# Mutants of an antibody Fv against a HicB-like antitoxin protein

The target was the HicB-like antitoxin of toxin-antitoxin system domain-containing protein.

Target sequence: MRKIKITAELIPAEEGGYVVYCPELDITTEGETIAEAIEMLKDAAKGYIEVVGIENIPHFSEKIVKEELELVVNG

Starting Fv, numbered sequentially along each chain: VH: QVQLVQSGAEVKKPGASVKVSCKASGYLFEFHLIHWVRQAPGQGLEWMGYISPSSGRAKYNEKFKGKATMTSDTSASTAYMELSSLRSDDTAVYYCAREGRRRLTLLYWGQGTTVTVSS VL: DIVMTQSPSTLSASVGDRVTITCKASQSIDNKLAWYQQKPGKAPKLLISDASSLQSGVPSRFSGSGSGTEFTLTISSLQPDDFATYFCQQYRIRPLTFGQGTKLEIK

Computed backbone of the complex, before any changes:
């Protein structure tokens, strides 16, 4: 069992309601209230991860990339 | 690559209804909105609303409530918009579109479906 | 609803000209403004988002500026391919609304 953190970005409507976007997963859904939008996003995120597999989502990949850099320093 | 392919042109008489389809490919359909935009002949663009396959709900521009019904079929990766009680001023090109990343900008567009209402 | 007003409605210009199209919002939309190009019989094409961010594949002669309520699309040197109708669109708050369009015609 794995806990992951995701972000809910909310866009409001004049008459209430929200479009909600998760940048980590690149998924979009909506809800009537902030609380519902968050719950809808959580449900969509779980389904998305089950379909795609967490290892195939670049944001949650546990690959560590080490790069060596050469710097030219003025003296 | 994201593609949206719409059903073909329709000619209808006043009082009829029409159902336009929008088949999506190149992304996981359930996890994005499908927007509908209309353009009457020689006129600008009007946002009609969207369907969210993940929530199962549509949200309409108030102007089109009662006229348009938006649905989706996730198993077919297809969104639908039905227009009821057609009138001559419903003559327009109807587009489906998907938003881009992080924004409600309309990045991917269908080719449009011309609906002509004439007696 | 946020009303988007474009000016001019029609603009005549020649290849090589610099042209400017203006879009005004009835209330602040921060930088949540997109520009679209539409040619006859074709779907609109997104050119710019967030007022000034050029979409991938869009020529660099297109640029956008502005924030709040006033926005500008500029084409620095018109090419034959640029004669089209241009729309602005706000996405700060639903419902999404478009300007009425600016038709850019060959002089």

Nothing was measured at the bench: the structures were computed, and each outcome was judged from the predicted interface.

## 1. Heavy Leu33 to Asn

In the starting design, the first template, heavy Leu33 of CDR-H1 rested against target Val19 and Thr28. The Asn mutant was predicted to bind the target worse. It gave no reliable pose, so its contacts could not be read. A polar amide was probably a poor substitute for leucine against these strand residues. The template was kept.

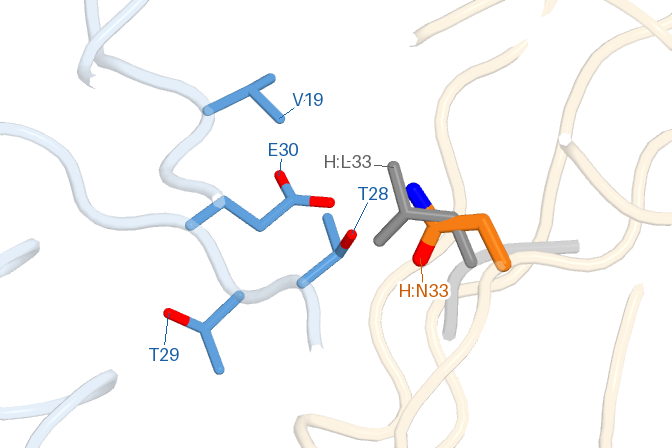
Heavy Leu33 to Asn, with the old side chain in gray, the new one in orange, and target Val19, Thr28, Thr29 and Glu30 in blue. Throughout, dashed lines are the polar contacts of just the one model drawn; the text follows the consensus of the predictions, so the two can differ.

## 2. Heavy Ser55 to Asn

Heavy Ser55, in CDR-H2, lay against target Glu30 and hydrogen-bonded to it. As a variant of the template, the Asn mutant was modelled as a roughly equal binder. Asn bonded to both the backbone and side chain of target Glu30, and heavy Lys59 gained a salt bridge there. Heavy Arg57 lost its bridge to target Glu32, however, and heavy Glu99 its bond to target Thr28. These shifts may have cancelled out, and Ser stayed.

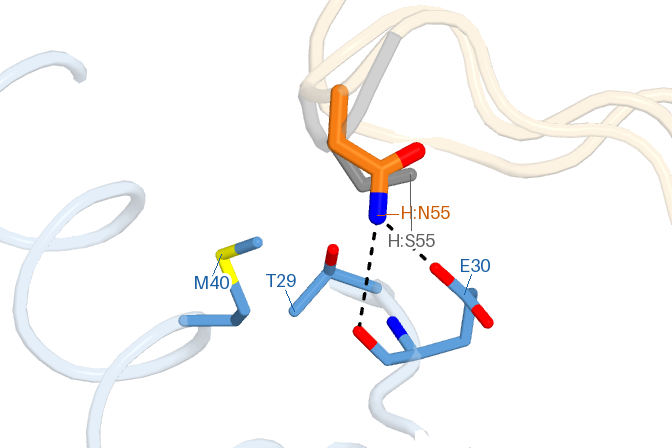
Heavy Ser55 to Asn, beside target Thr29, Glu30 and Met40.

## 3. Heavy Lys59 to Asn

Heavy Lys59, in CDR-H2, formed a salt bridge with target Glu32. It seemed from the prediction that the Asn mutant bound less strongly than the template. Its placement on the target was uncertain, but a short, neutral side chain would plausibly lack both the reach and the charge to engage this acidic surface. Lys was retained.

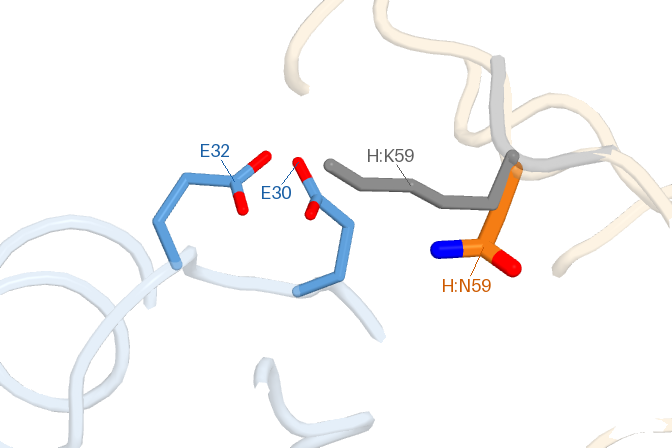
Heavy Lys59 to Asn, laid onto the template's pose, with target Glu30 and Glu32.

## 4. Heavy Arg57 to Glu

Heavy Arg57, in CDR-H2, leaned on target Glu30 and formed salt bridges with target Glu30, Glu32 and Glu36. The computed outcome of the Glu mutation for target engagement was a loss. No dependable pose emerged. Reversing the charge beside a cluster of glutamates likely turned attraction into repulsion, and the mutation was dropped.

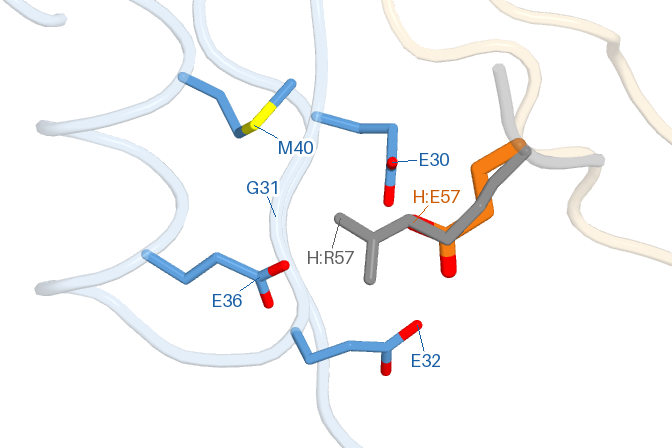
Heavy Arg57 to Glu, laid onto the template's pose, near target Glu30, Glu32 and Glu36.

## 5. Light Ile93 to Arg

Light Ile93, in CDR-L3, sat against target Pro12, Ala13 and Glu14. With Arg in its place, the direction of predicted binding was downward. The mutant could not be positioned with confidence. Despite the neighbouring target glutamate, compact nonpolar packing may have mattered more here than an added positive charge. Ile remained.

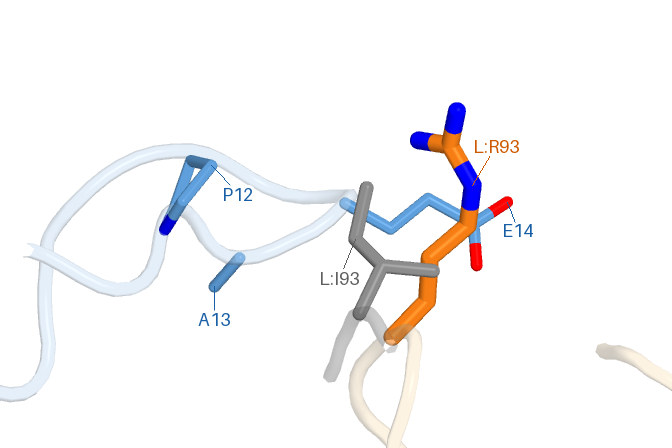
Light Ile93 to Arg, with target Pro12, Ala13 and Glu14.

## 6. Heavy Ser54 to Tyr

Heavy Ser54, in CDR-H2, hydrogen-bonded to target Thr29. When the Tyr mutant was assessed, its modelled binding was stronger than the template's. The ring lay against Met40, Asp43 and Ala44 of the target helix, and Tyr hydrogen-bonded to the side chain and backbone of target Asp43. Heavy Ser55 also gained contact with target Met40.

Reaching the helix apparently outweighed the loss of the heavy Glu99 bond to target Thr28 and the heavy Leu104 contact with target Val19. This mutant became the template.

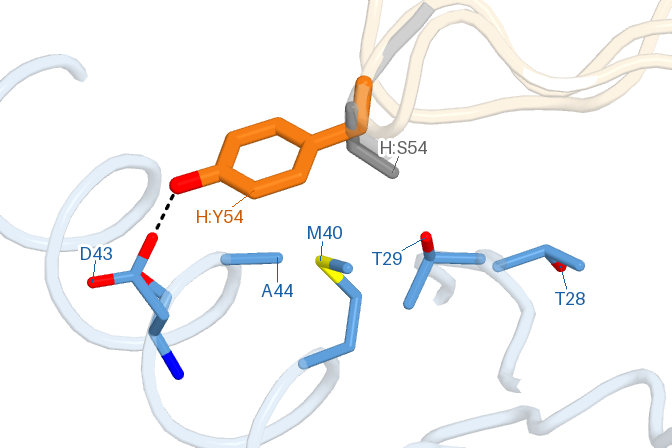
Heavy Ser54 to Tyr, among target Thr29, Met40, Asp43 and Ala44.

## 7. Heavy Arg57 to Asn

In the new template, heavy Arg57 lay along target Glu30 and Glu32 and paired with their charges and that of target Glu36. The Asn mutant was predicted to bind worse. Asn touched and hydrogen-bonded to target Glu30, but the salt bridges were gone, suggesting that a neutral hydrogen bond could not replace a positive charge. Arg was kept.

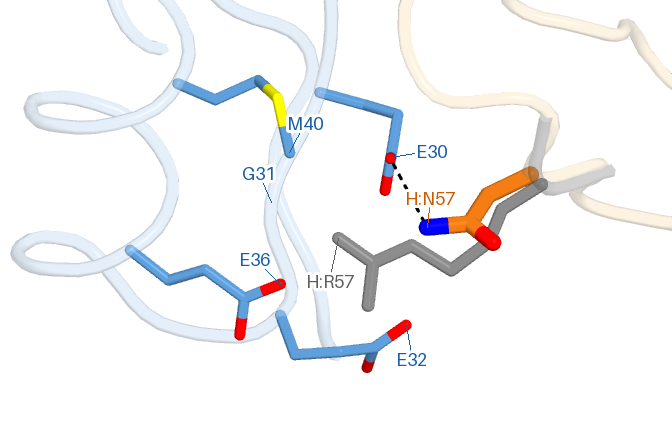
Heavy Arg57 to Asn, with target Glu30, Glu32 and Glu36.

## 8. Heavy Ser55 to Asn

With heavy Tyr54 next to it, heavy Ser55 touched target Met40 as well as contacting and bonding to target Glu30. On this template, the Asn mutant was computed to be about as effective a binder. Asn preserved the hydrogen bond and the methionine contact, and heavy Glu99 regained its bond to target Thr28. Either small polar residue appeared to serve, and the template was unchanged.

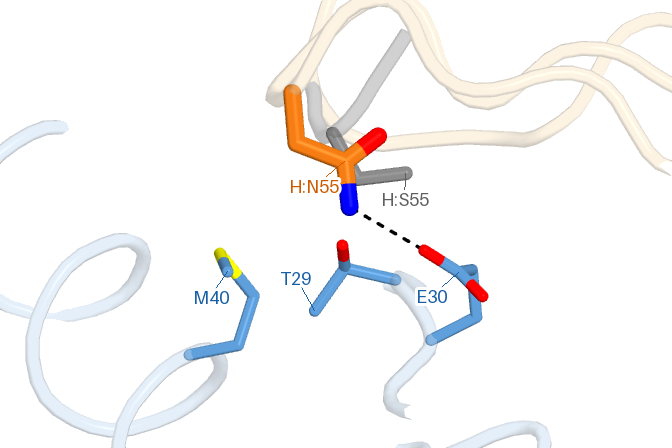
Heavy Ser55 to Asn, near target Thr29, Glu30 and Met40.

## 9. Heavy Tyr54 to Asn

Heavy Tyr54 covered target Met40, Asp43 and Ala44 and hydrogen-bonded to the aspartate. In the model, the Asn mutant seemed to bind less strongly than the template. Asn touched and bonded to target Thr29 instead, while heavy Ser52 lost its own bond to that threonine and heavy Ser55 left target Met40. The amide was probably too short to reach the helix. Tyr stayed.

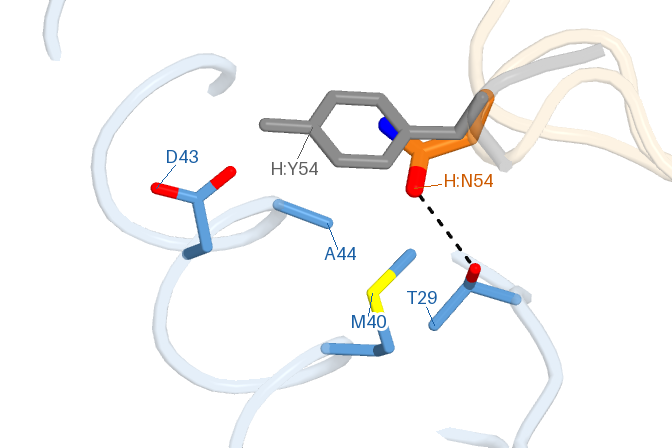
Heavy Tyr54 to Asn, with target Thr29, Met40, Asp43 and Ala44.

## 10. Heavy Phe31 to His

Heavy Phe31, in CDR-H1, nestled among target Ile27, Ala44 and Tyr48, its backbone hydrogen-bonded to that of target Thr28. The predicted outcome of the His mutation for engagement was a large loss. No trustworthy pose was obtained. This hydrophobic patch between strand and helix likely suited a phenyl ring much better than a smaller, polar imidazole. Phe was retained.

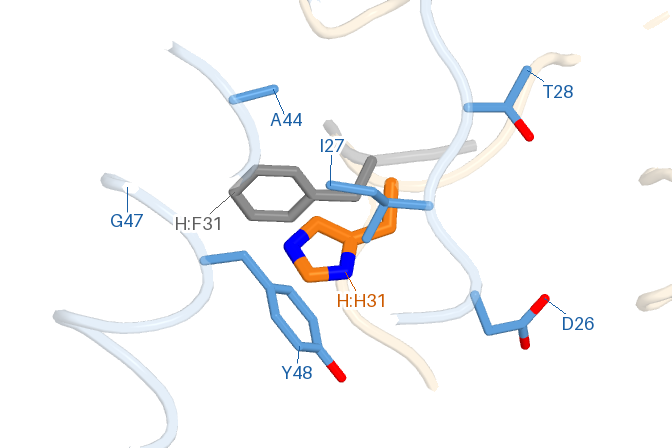
Heavy Phe31 to His, laid onto the template's pose, with target Ile27, Thr28, Ala44 and Tyr48.

## 11. Heavy Arg57 to Glu

Heavy Arg57 still bridged to target Glu30, Glu32 and Glu36 when Glu was tried alongside heavy Tyr54. Computed binding moved downward. Glu rested on target Glu30 without any salt bridge. Elsewhere, heavy Glu99, heavy Leu104 and light Arg94 recovered contacts with target Thr28, Val19 and Glu14, respectively. These apparently could not offset placing an acid among acids, and the template stood.

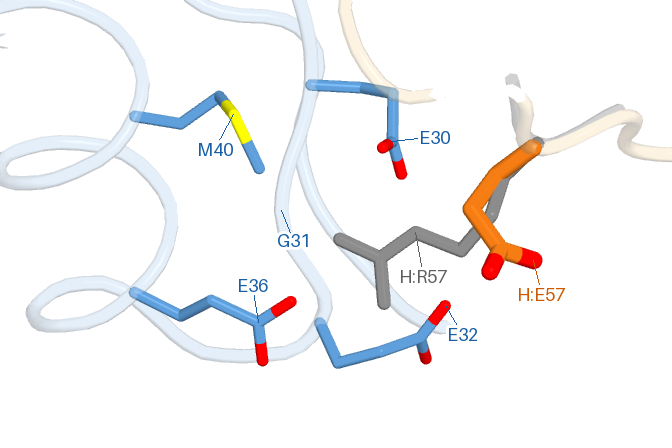
Heavy Arg57 to Glu, beside target Glu30, Glu32 and Glu36.

## 12. Heavy Arg102 to Gly

Heavy Arg102, in CDR-H3, had contacted target Glu9 and Tyr21 at the start, but had no consistent partner in this template. The Gly mutant's predicted binding was assessed as stronger than the template's. Gly only grazed target Tyr21. Heavy Glu99 regained its bond to target Thr28 and heavy Leu104 its contact with target Val19, while heavy Arg103 came away from target Ile11 and Tyr21.

Trading an idle, bulky side chain for a flexible backbone may have let the loop settle better. The mutation was carried forward.

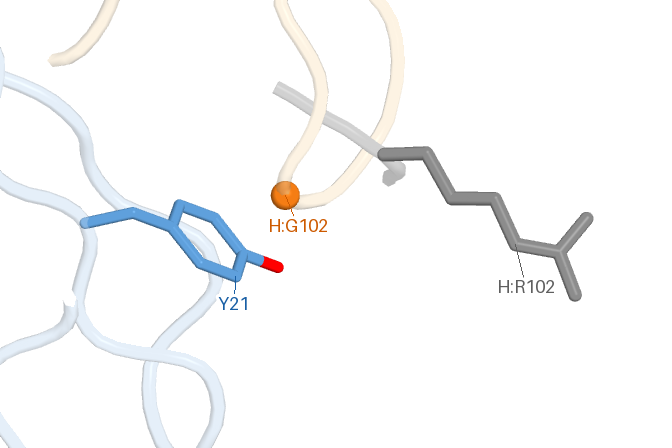
Heavy Arg102 to Gly, with target Tyr21.

## 13. Heavy Arg101 to Ile

Heavy Arg101, in CDR-H3, lay against target Asp26 and formed a salt bridge with it. The Ile mutant was predicted to bind worse. Ile made only marginal contact with target Tyr21 and Asp26. Unlike the arginine removed next door, this one had a steady acidic partner, and losing that pairing was the likely cost. Arg remained.

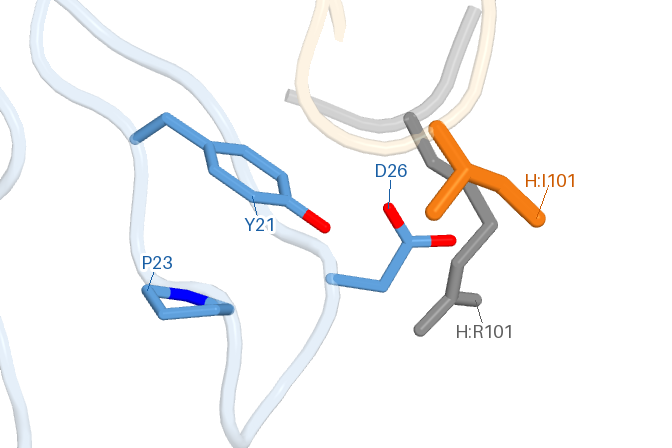
Heavy Arg101 to Ile, near target Tyr21, Pro23 and Asp26.

## 14. Light Arg92 to Lys

Light Arg92, in CDR-L3, only brushed target Ile11 and Pro12. As a variant of the template, the Lys mutant was a comparable binder in the model. Lys skimmed the same residues. Swapping one long cation for another at the rim presumably changed little, and the mutation was not adopted.

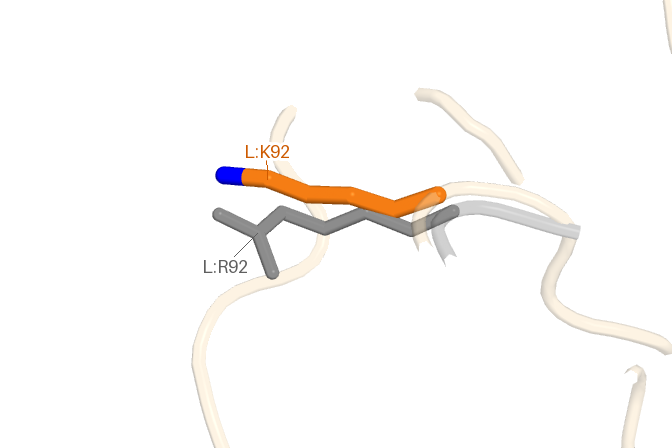
Light Arg92 to Lys, with no target residue close enough to be drawn.

## 15. Light Pro95 to His

Light Pro95, in CDR-L3, was in faint contact with target Glu14. The prediction suggested that the His mutant bound about as strongly as the template. His found no lasting partner, but light Arg94 gained a backbone bond to target Pro12, a salt bridge to target Glu15 and contact with target Val19. Heavy Tyr54 lost a bond to the target Ala44 backbone, and heavy Ser55 and Arg57 lost some packing. Gains in one loop perhaps balanced losses in the other. Pro stayed.

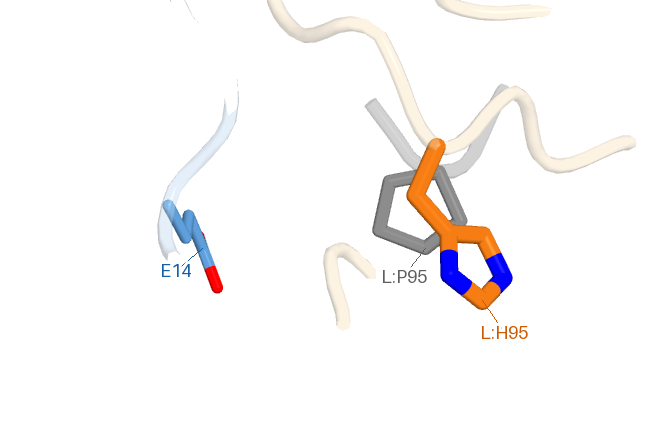
Light Pro95 to His, beside target Glu14.

## 16. Heavy Ser52 to Leu

Heavy Ser52, in CDR-H2, hydrogen-bonded to target Thr29. The modelled outcome of the Leu mutation for engagement was a loss. Leu pressed against target Thr29 and Glu30 without that bond. Heavy Tyr54 also lost its bonds to the backbone of target Asp43 and Ala44, and heavy Ser55 its packing against target Glu30. The added bulk may have nudged the loop out of position. Ser was kept.

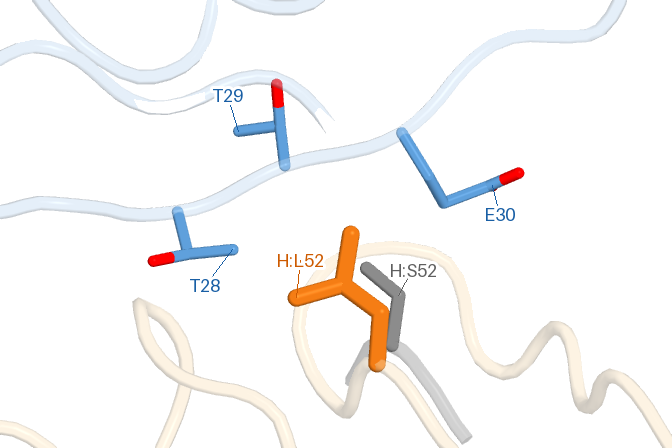
Heavy Ser52 to Leu, with target Thr28, Thr29 and Glu30.

## 17. Heavy Tyr54 to Leu

Heavy Tyr54 lay on target Met40, Asp43 and Ala44, bonding to the aspartate side chain and the helix backbone. With Leu, the direction of predicted binding was downward. Leu touched target Thr29, Met40 and Ala44 but made no hydrogen bonds, and heavy Ser55 lost packing against target Glu30 and Met40. Nonpolar contact alone apparently fell short of a long ring tipped with a hydroxyl. Tyr was retained.

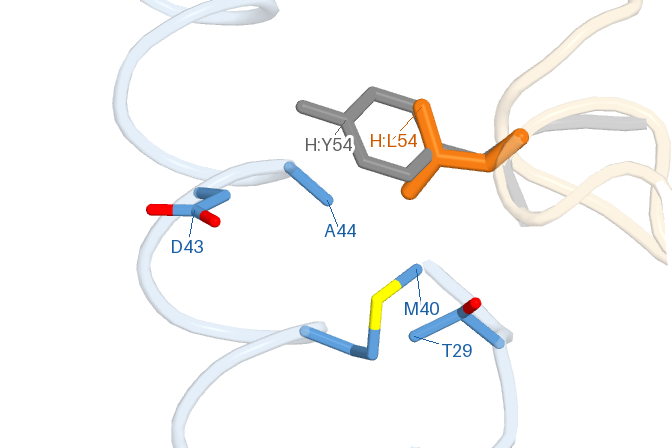
Heavy Tyr54 to Leu, among target Thr29, Met40, Asp43 and Ala44.

## 18. Light Arg94 to Leu

Light Arg94, in CDR-L3, rested on target Ala13 and hydrogen-bonded to the backbone of target Glu14 and Gly16. On assessment, the Leu mutant's computed binding was far stronger than the template's. Leu kept the contacts with target Ala13 and Glu14 and added a backbone-to-backbone bond with target Pro12. Heavy Lys59 left target Glu32, touched target Ala13 and took over the bond to target Gly16.

The smaller, neutral residue may have improved backbone pairing and made room for the lysine, although the contacts only partly explained so large a change. The mutation was adopted.

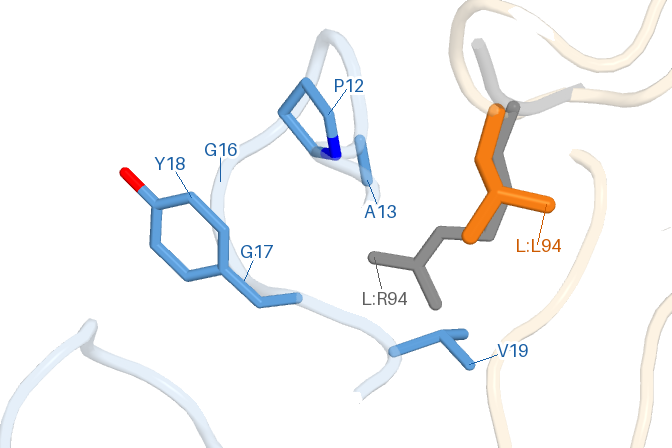
Light Arg94 to Leu, with target Pro12, Ala13, Gly16 and Val19.

## The resulting design

The best design overall combined heavy Ser54 to Tyr, heavy Arg102 to Gly and light Arg94 to Leu, and was predicted to bind far better than the start.

Final sequence: VH: QVQLVQSGAEVKKPGASVKVSCKASGYLFEFHLIHWVRQAPGQGLEWMGYISPYSGRAKYNEKFKGKATMTSDTSASTAYMELSSLRSDDTAVYYCAREGRGRLTLLYWGQGTTVTVSS VL: DIVMTQSPSTLSASVGDRVTITCKASQSIDNKLAWYQQKPGKAPKLLISDASSLQSGVPSRFSGSGSGTEFTLTISSLQPDDFATYFCQQYRILPLTFGQGTKLEIK

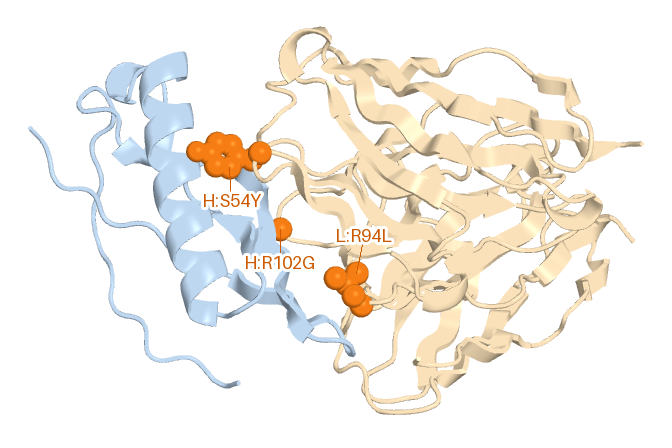
The whole final complex, with the target in pale blue, the binder in pale orange and the side chains that differ from the start as orange spheres.

## What the predictions favored

Along the target helix, the predictions favored aromatic residues: Phe at heavy 31 against target Ile27, Ala44 and Tyr48, and Tyr at heavy 54 to combine packing with hydrogen bonds around target Asp43. The acidic surface favored long cations, with heavy Arg57 at target Glu30, Glu32 and Glu36, heavy Arg101 at target Asp26, and heavy Lys59, which ended up paired with target Glu15.

Aliphatic side chains were preferred at heavy 33, over target Val19 and Thr28, and at light 93 and 94, along target Pro12 through Glu14. Small residues suited heavy 52 (Ser) and heavy 102 (Gly). Heavy 55, light 92 and light 95 tolerated the substitutions tried.

The predictions argued against an acid or neutral amide at heavy 57, polar replacements at heavy 31 and 33, shorter side chains at heavy 54 and bulk at heavy 52. Although the target site was acidic, they also disfavored Arg at heavy 102 and light 93 and 94: positive charge appeared to help where it had a steady acidic partner.